# Fitting a nanobody to the helices and loops of YuzB

How can a binder cover nonpolar side chains that lie among charged ones? Burying hydrocarbon is favorable, but stripping water from a charge is costly unless a partner replaces it. The UPF0349 protein YuzB, from Bacillales, poses this problem to a 122-residue nanobody at a site built from helices and loops.

Target sequence: MNPMIEFCVSNLAHGSQEARAILEKDPNLDVLEYGCLSYCGTCMESLFALVNGEVVMGETPAELVENIYTFIEENPMF

Starting nanobody: QVQLVESGGGVVQAGGSLRLSCAASGSSFTIYVDAWYRQAPGNVRRLVAAIGSRYGKTNYEDSVRGRFTISRDNAENTVSLQMNSLKPEDTAIYYCNVVALDEDTGELDDSWGQGTQVTVSS

Computed backbone of the complex, before any changes:
Amino acid sequence: MNPMIEFCVSNLAHGSQEARAILEKDPNLDVLEYGCLSYCGTCMESLFALVNGEVVMGETPAELVENIYTFIEENPMF
Amino acid sequence: QVQLVESGGGVVQAGGSLRLSCAASGSSFTIYVDAWYRQAPGNVRRLVAAIGSRYGKTNYEDSVRGRFTISRDNAENTVSLQMNSLKPEDTAIYYCNVVALDEDTGELDDSWGQGTQVTVSS
């Protein structure tokens, strides 16, 4: 089962593009992007992605990637 | 910078086995994904197997499923590919690949080994 990682187009422009580019190289992840008008209900100063529908945030692209992998490890889909 | 050294390649008869190893070294890095790719003469490099370093999920190309096993030793930063029931069509240069954070530069990138030849004779 491949985790689904969803990026918002607005957040990619904000700085999450580097996280997406690296995660796309992982063949075990399904990485997608969507348009976003008011997708996150919290702080938009953070980078974020949805991991199987749950919001994961980071202050930098590297932190976001680390938090995404940590979330997957703590929330296996099997 | 992550430096990758593959070992374990060689010449083997069809039906035989080989175990490839890839040791990661260097200063200040965090690995997220380890993978093996292979490139047969005249072809593009293609994924053989991948393993997530954090959660251990594996993925295999259909043609090697059941014959090859990827594994990782987190303590030694080493990934291995056990190749059983080898066929002549498995002949290729095998490359180790990691997706990692380079903590010296703060950039996310991937790194590749120099490749190790596997030749399966009929």

Residues are numbered sequentially along each chain, not by an antibody scheme. All structures and outcomes here come from computation, and none has been measured experimentally.

At the start, the nanobody's CDR1 lies against target D26, V65, E66 and Y69. CDR2 reaches the D26–N28 loop and the helix bearing Y69, while CDR3 covers I22, K25 and the P61–V65 stretch. Mutations always refer to the nanobody, and each candidate is built from and compared with the working design, the best one so far.

## The CDR2 and CDR3 contacts

The first candidate is Y55W + V99E. In CDR2, Y55 hydrogen-bonds to target D26 and rests against Y69 and I72; in CDR3, V99 touches target I22. The pair is predicted to be advantageous and becomes the working design. W55 gives up the hydrogen bond but adds contact with target N28, while E99 keeps I22 and forms a salt bridge with K25. Either the broader ring or the new charge pair could be responsible.

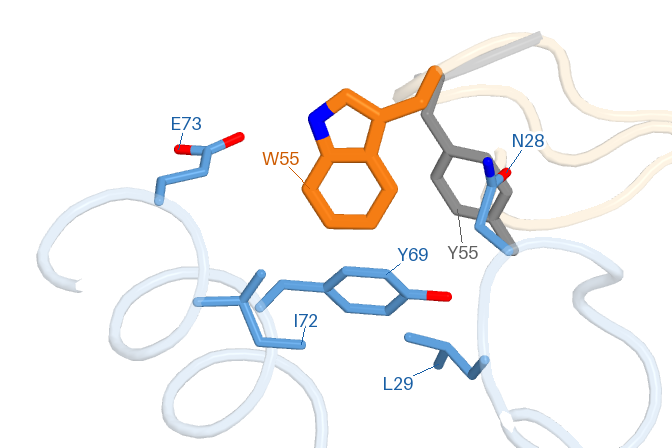
Y55W near target N28, Y69 and I72, with the old binder laid onto the new pose (old side chain gray, new one orange, target residues blue). These views use one predicted model apiece and draw its polar contacts as dashes; some don't hold up in repeat predictions, and the text doesn't count them.

R54A + L108N alters CDR2's R54, which now lies along target Y69 and pairs with E73, and CDR3's L108, which spans target E18, I22, P61, A62 and V65. This candidate underperforms severely in silico, and no reliable binding mode emerges. Both mutations remove nonpolar surface, and asparagine probably suits the largely hydrophobic patch poorly.

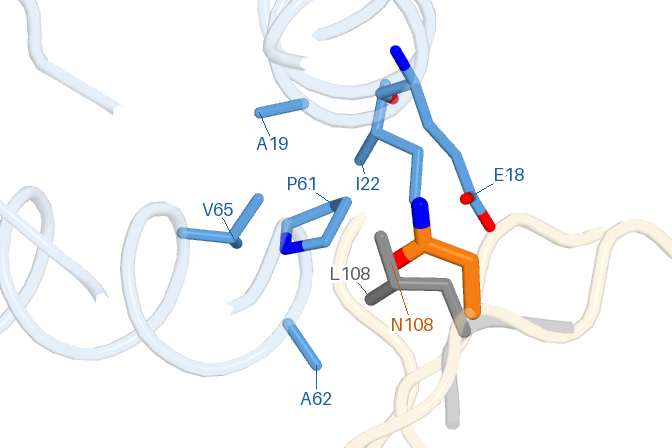
L108N laid onto the earlier pose, beside target I22, P61, A62 and V65.

R54K + G106P changes the same arginine and a CDR3 glycine that grazes target A62. The prediction is heavily damaging, with the nanobody's placement left uncertain. Lysine retains the charge, so proline's restriction of the loop backbone is a plausible cause, though the two are not separated.

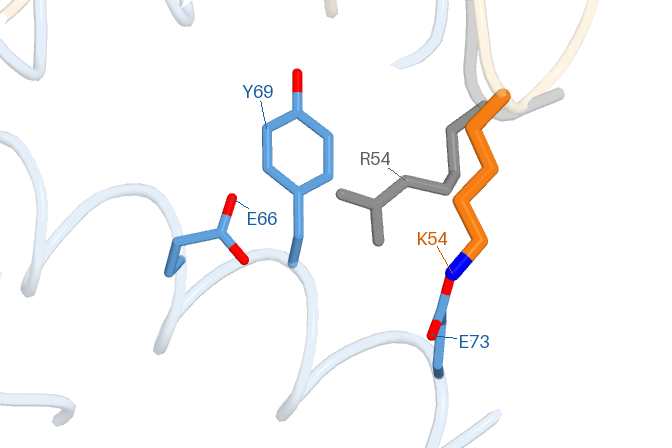
R54K laid onto the earlier pose, near target E66, Y69 and E73.

## Around target K25 and D26

In V33F + I51L, the CDR1 valine sits against target K25 and D26, whereas CDR2's I51 only brushes P27. The candidate falls far behind the working design and cannot be placed with confidence. A phenyl ring may be too bulky for the valine's space.

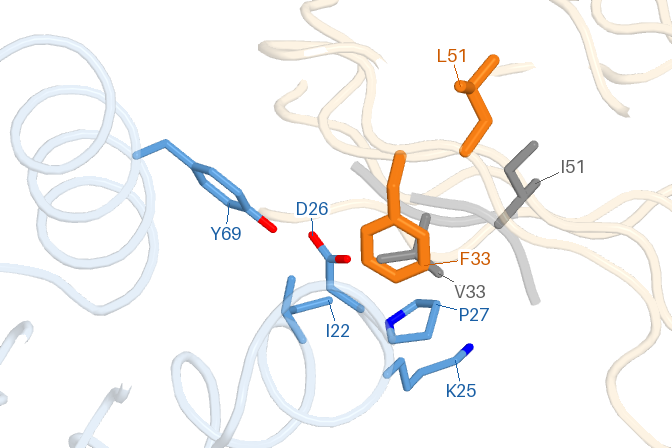
V33F + I51L with target I22, K25, D26, P27 and Y69.

V33R + T58I pairs another substitution of that valine with one at T58, a CDR2 residue in marginal contact with target P27. Here the predicted damage is large, and no dependable complex forms. Arginine might complement target D26, but it is long and would also approach the positive K25.

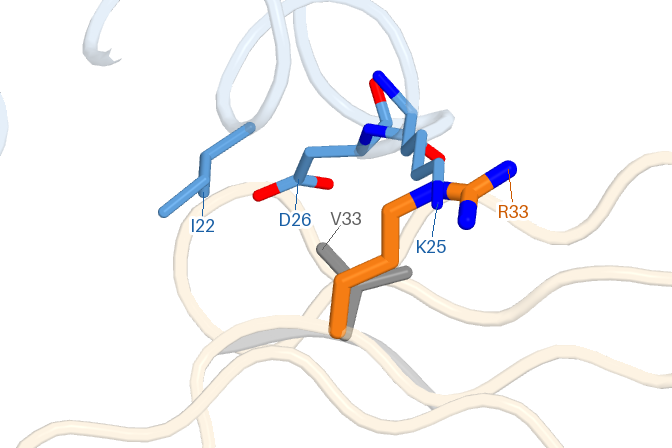
V33R laid onto the earlier pose, beside target I22, K25 and D26.

V33I + E99D adds a carbon at position 33 and removes one from the glutamate that meets target I22 and K25. Conservative as they are, the mutations together underperform badly, leaving the pose unresolved. Isoleucine may crowd the site, or aspartate may fall short of the lysine.

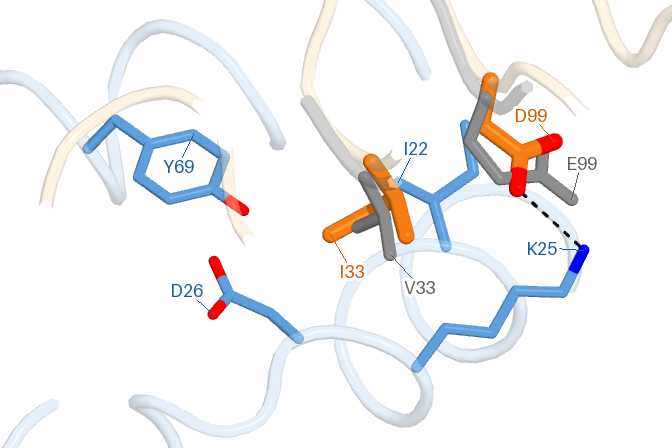
V33I + E99D with target I22, K25, D26 and Y69.

## Along the helix bearing E66 and Y69

S53V + R54L replaces a CDR2 serine with no steady target contact and the arginine that meets target Y69 and E73. It outperforms the working design in silico and takes its place. L54 lies against target N28 and Y69, and V53 just reaches N28. The nanobody's G52 and W55 gain backbone hydrogen bonds with N28, and W55 reaches target P3, although Y32 loses I22 and E66. A closer fit to the target loop appears to outweigh the lost salt bridge.

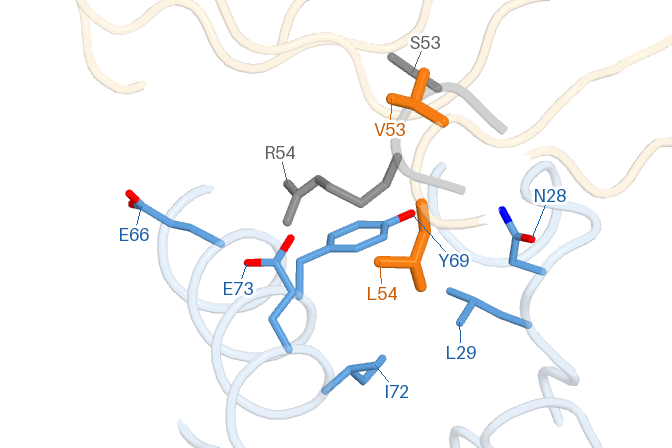
S53V + R54L near target N28, Y69 and E73.

D34L + G106R involves a CDR1 aspartate that makes no lasting target contact and the glycine near target A62. The combination is predicted to be advantageous and is carried forward. R106 forms a salt bridge with target E66, an attractive explanation for the gain. L34 remains out of contact, but an effect within the nanobody cannot be excluded.

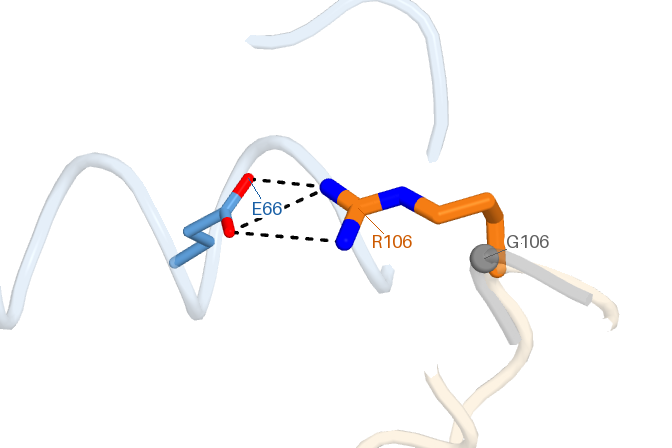
G106R and target E66.

L54V + R106H modifies the leucine now touching target N28, Y69 and E73, and the arginine paired with E66. The candidate underperforms and is set aside. V54 retains only Y69, H106 merely skims A62, and W55 loses its backbone hydrogen bond to target N28. Reach probably matters at both positions, and histidine is also mostly uncharged at neutral pH.

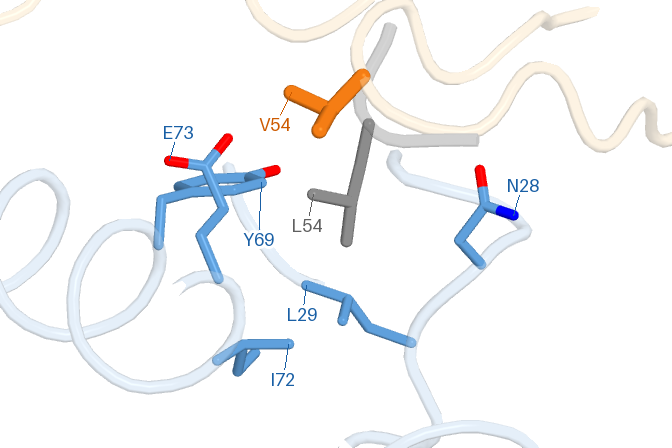
L54V near target N28, Y69 and E73.

## The P27–N28 loop and its surroundings

In W55L + A100L, the tryptophan contacts target P3, N28 and I72, while CDR3's A100 has no steady partner. These mutations are predicted to be damaging. L55 keeps P3 and N28 but loses I72 and the backbone hydrogen bond, and neighboring L54 slips off N28. L100 adds no contact. Leucine seems too small to span the surface that the indole covers.

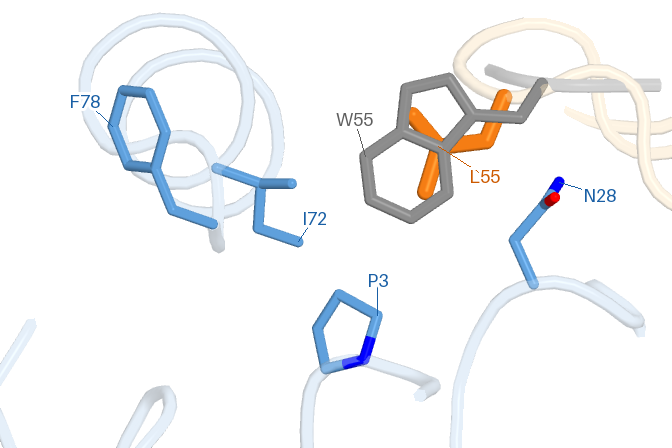
W55L with target P3, N28, I72 and F78.

Y32S + G52D changes the CDR1 tyrosine lying across target V65 and Y69, and the CDR2 glycine whose backbone bonds to N28. Performance in silico drops sharply, with no trustworthy pose. Serine cannot replace the ring's surface, and aspartate may both crowd the target loop and repel its D26.

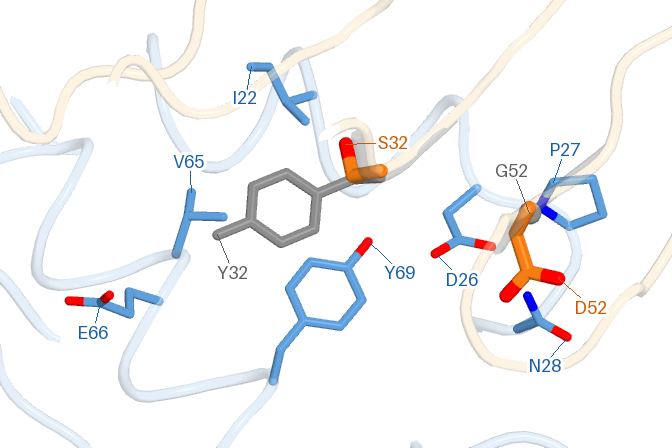
Y32S + G52D laid onto the earlier pose, near target D26, N28, V65 and Y69.

N59W + N97Q enlarges CDR2's N59, which rests on target P27, and CDR3's N97, at the fringe of K25. The result underperforms the working design. Both new residues keep the same partners; the nanobody's Y37 gains a hydrogen bond to K25, and its A50 loses P27. The larger ring may simply displace an existing contact, though the cause is unclear.

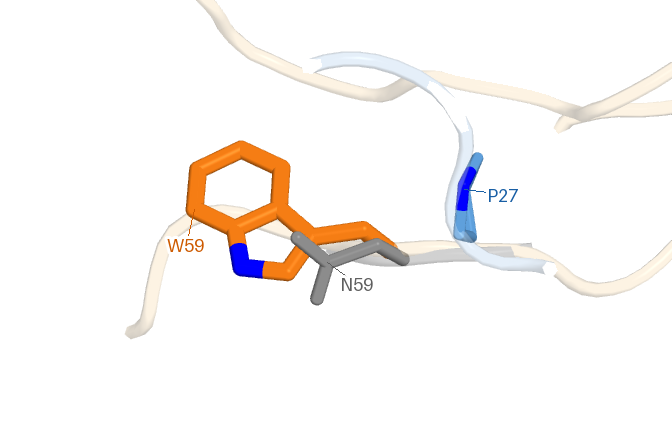
N59W beside target P27.

I51D + D110Y replaces the isoleucine bordering target P27 and a CDR3 aspartate that forms a salt bridge with K25. The pair is predicted to be strongly damaging. Y110 lies against I22 and K25 without the charge pairing, and D51 makes no steady contact. The nanobody gains contacts with target D26 and P27, but loses those of Y32 with V65, V33 with K25 and G52 with N28. Position 51 usually faces a nanobody's core, so a charge there may distort CDR2.

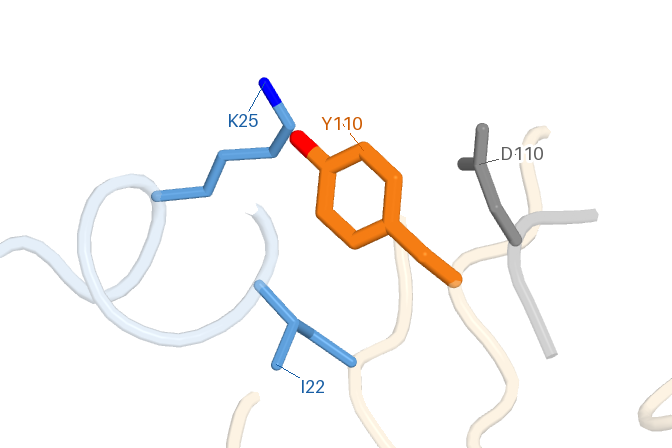
D110Y beside target I22 and K25.

G52T + N97W substitutes the glycine bonded to target N28 and the asparagine near K25. It underperforms by a wide margin, and the model settles on no convincing arrangement. A branched side chain at position 52 could obstruct the backbone's approach, although the tryptophan may also be too large.

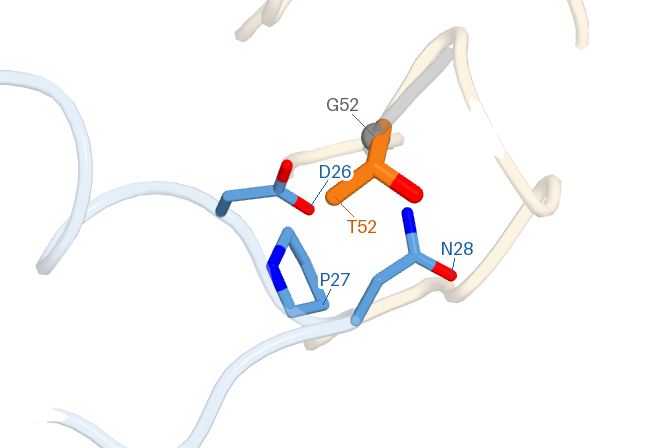
G52T laid onto the earlier pose, beside target D26, P27 and N28.

G52D + L101F combines a mutation of that glycine with one at CDR3's L101, which touches target E66. Severe damage is predicted, and the binding mode is undetermined. All three candidates that give position 52 a side chain share this fate, suggesting a need for glycine, although each carries a second mutation.

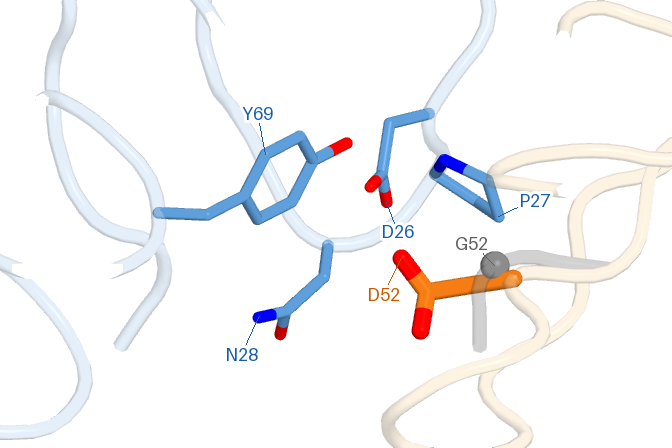
G52D near target D26, P27, N28 and Y69.

## CDR1 and CDR3 between K25 and E66

V33I + L101A enlarges the valine against target K25 and D26 and trims the leucine against E66. In silico, it falls well short of the working design. I33 adds contact with target I22, but A101 loses E66 and W55 loses its backbone bond to N28. An unfavorable approach of the nanobody's E103 to target E66 also disappears, without rescuing the candidate. Isoleucine can be accommodated, then, but perhaps only by shifting the interface.

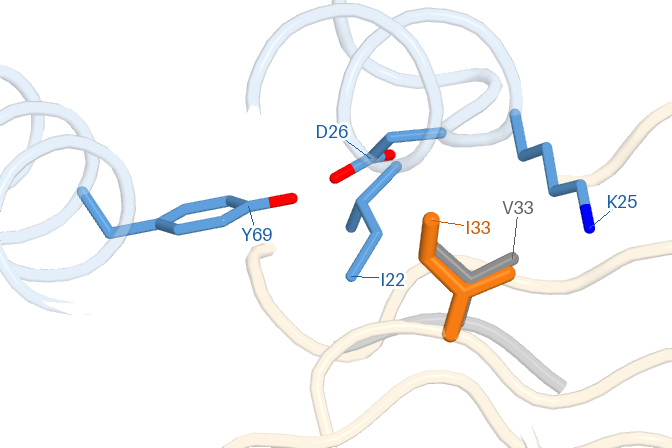
V33I with target I22, K25, D26 and Y69.

V33K + E99A changes two residues that both contact target K25. The predicted effect is very damaging, and no credible pose is found. Removing a carboxylate while adding a positive charge plausibly turns attraction to K25 into repulsion.

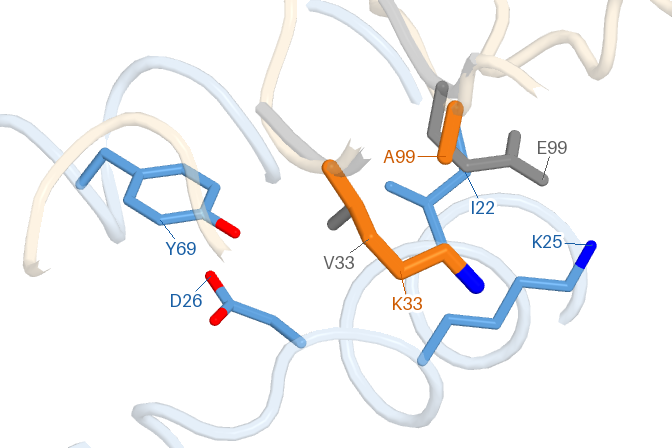
V33K + E99A laid onto the earlier pose, near target I22, K25 and D26.

E107W + D110E alters a CDR3 glutamate in faint contact with target A62 and the aspartate paired with K25. This candidate underperforms. E110 preserves the salt bridge, while W107 finds no steady partner. The contacts do little to explain the decline, though an exposed tryptophan may be a liability.

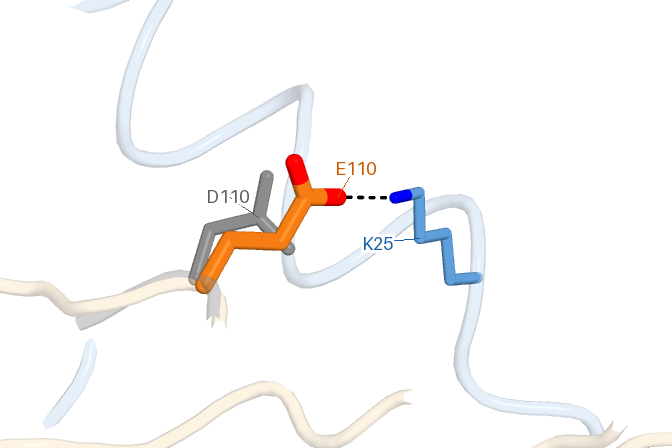
D110E beside target K25.

Y32N + E99M replaces the tyrosine on target V65 and Y69 and the glutamate at I22 and K25. It is predicted to be highly damaging, with no well-defined complex. Asparagine lacks the ring's breadth, and methionine offers length without charge, so two useful interactions are probably lost together.

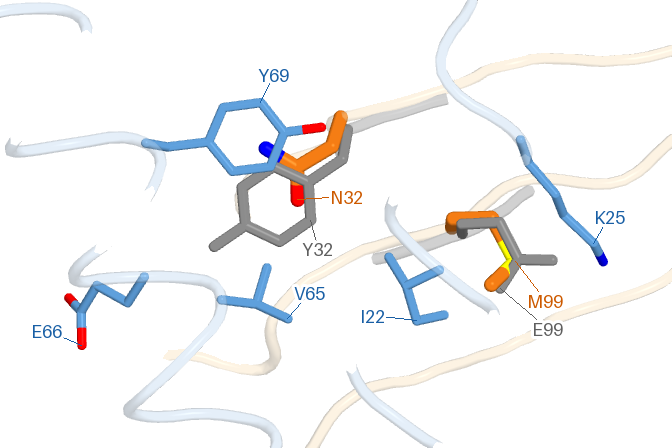
Y32N + E99M with target I22, K25, V65, E66 and Y69.

## What YuzB asks of a binder

The best design carries D34L + S53V + R54L + Y55W + V99E + G106R. It far outperforms the starting nanobody in silico, and its interface is predicted with confidence.

Its sequence: QVQLVESGGGVVQAGGSLRLSCAASGSSFTIYVLAWYRQAPGNVRRLVAAIGVLWGKTNYEDSVRGRFTISRDNAENTVSLQMNSLKPEDTAIYYCNVEALDEDTRELDDSWGQGTQVTVSS

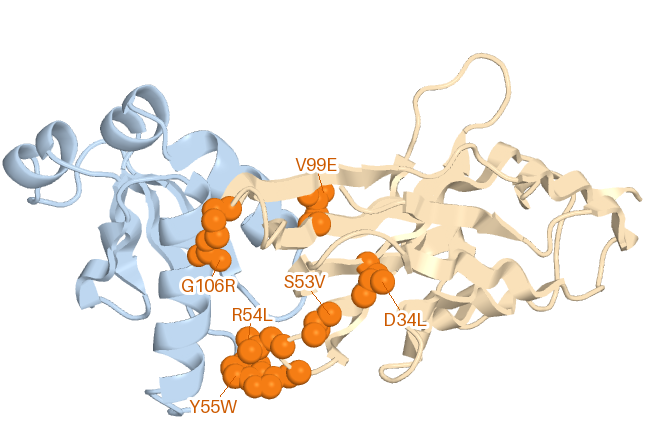
The final complex, with the target pale blue, the binder pale orange and side chains that differ from the start as orange spheres.

Because mutations came in pairs, individual preferences remain inferences. The predictions favor broad hydrophobic side chains over the target's helices: the binder's Y32 on V65 and Y69, L54 on Y69, W55 reaching from P3 to I72, and L108 across I22, P61, A62 and V65. At the target's P27–N28 loop, they favor a close backbone approach, with glycine at binder position 52 and hydrogen bonds from G52, W55 and K57 to N28.

Complementary charges complete the modelled interface. Target K25 is met by the binder's E99 and D110, and target E66 by R106, with L101 alongside. Target E73 does not appear to need a salt bridge.

The predictions argue against anything larger than valine at binder position 33, a side chain at 52, a charge at 51, or loss of the acids facing K25. They also disfavor shrinking the main hydrophobic residues, and give no support to adding tryptophan at the margins of the site.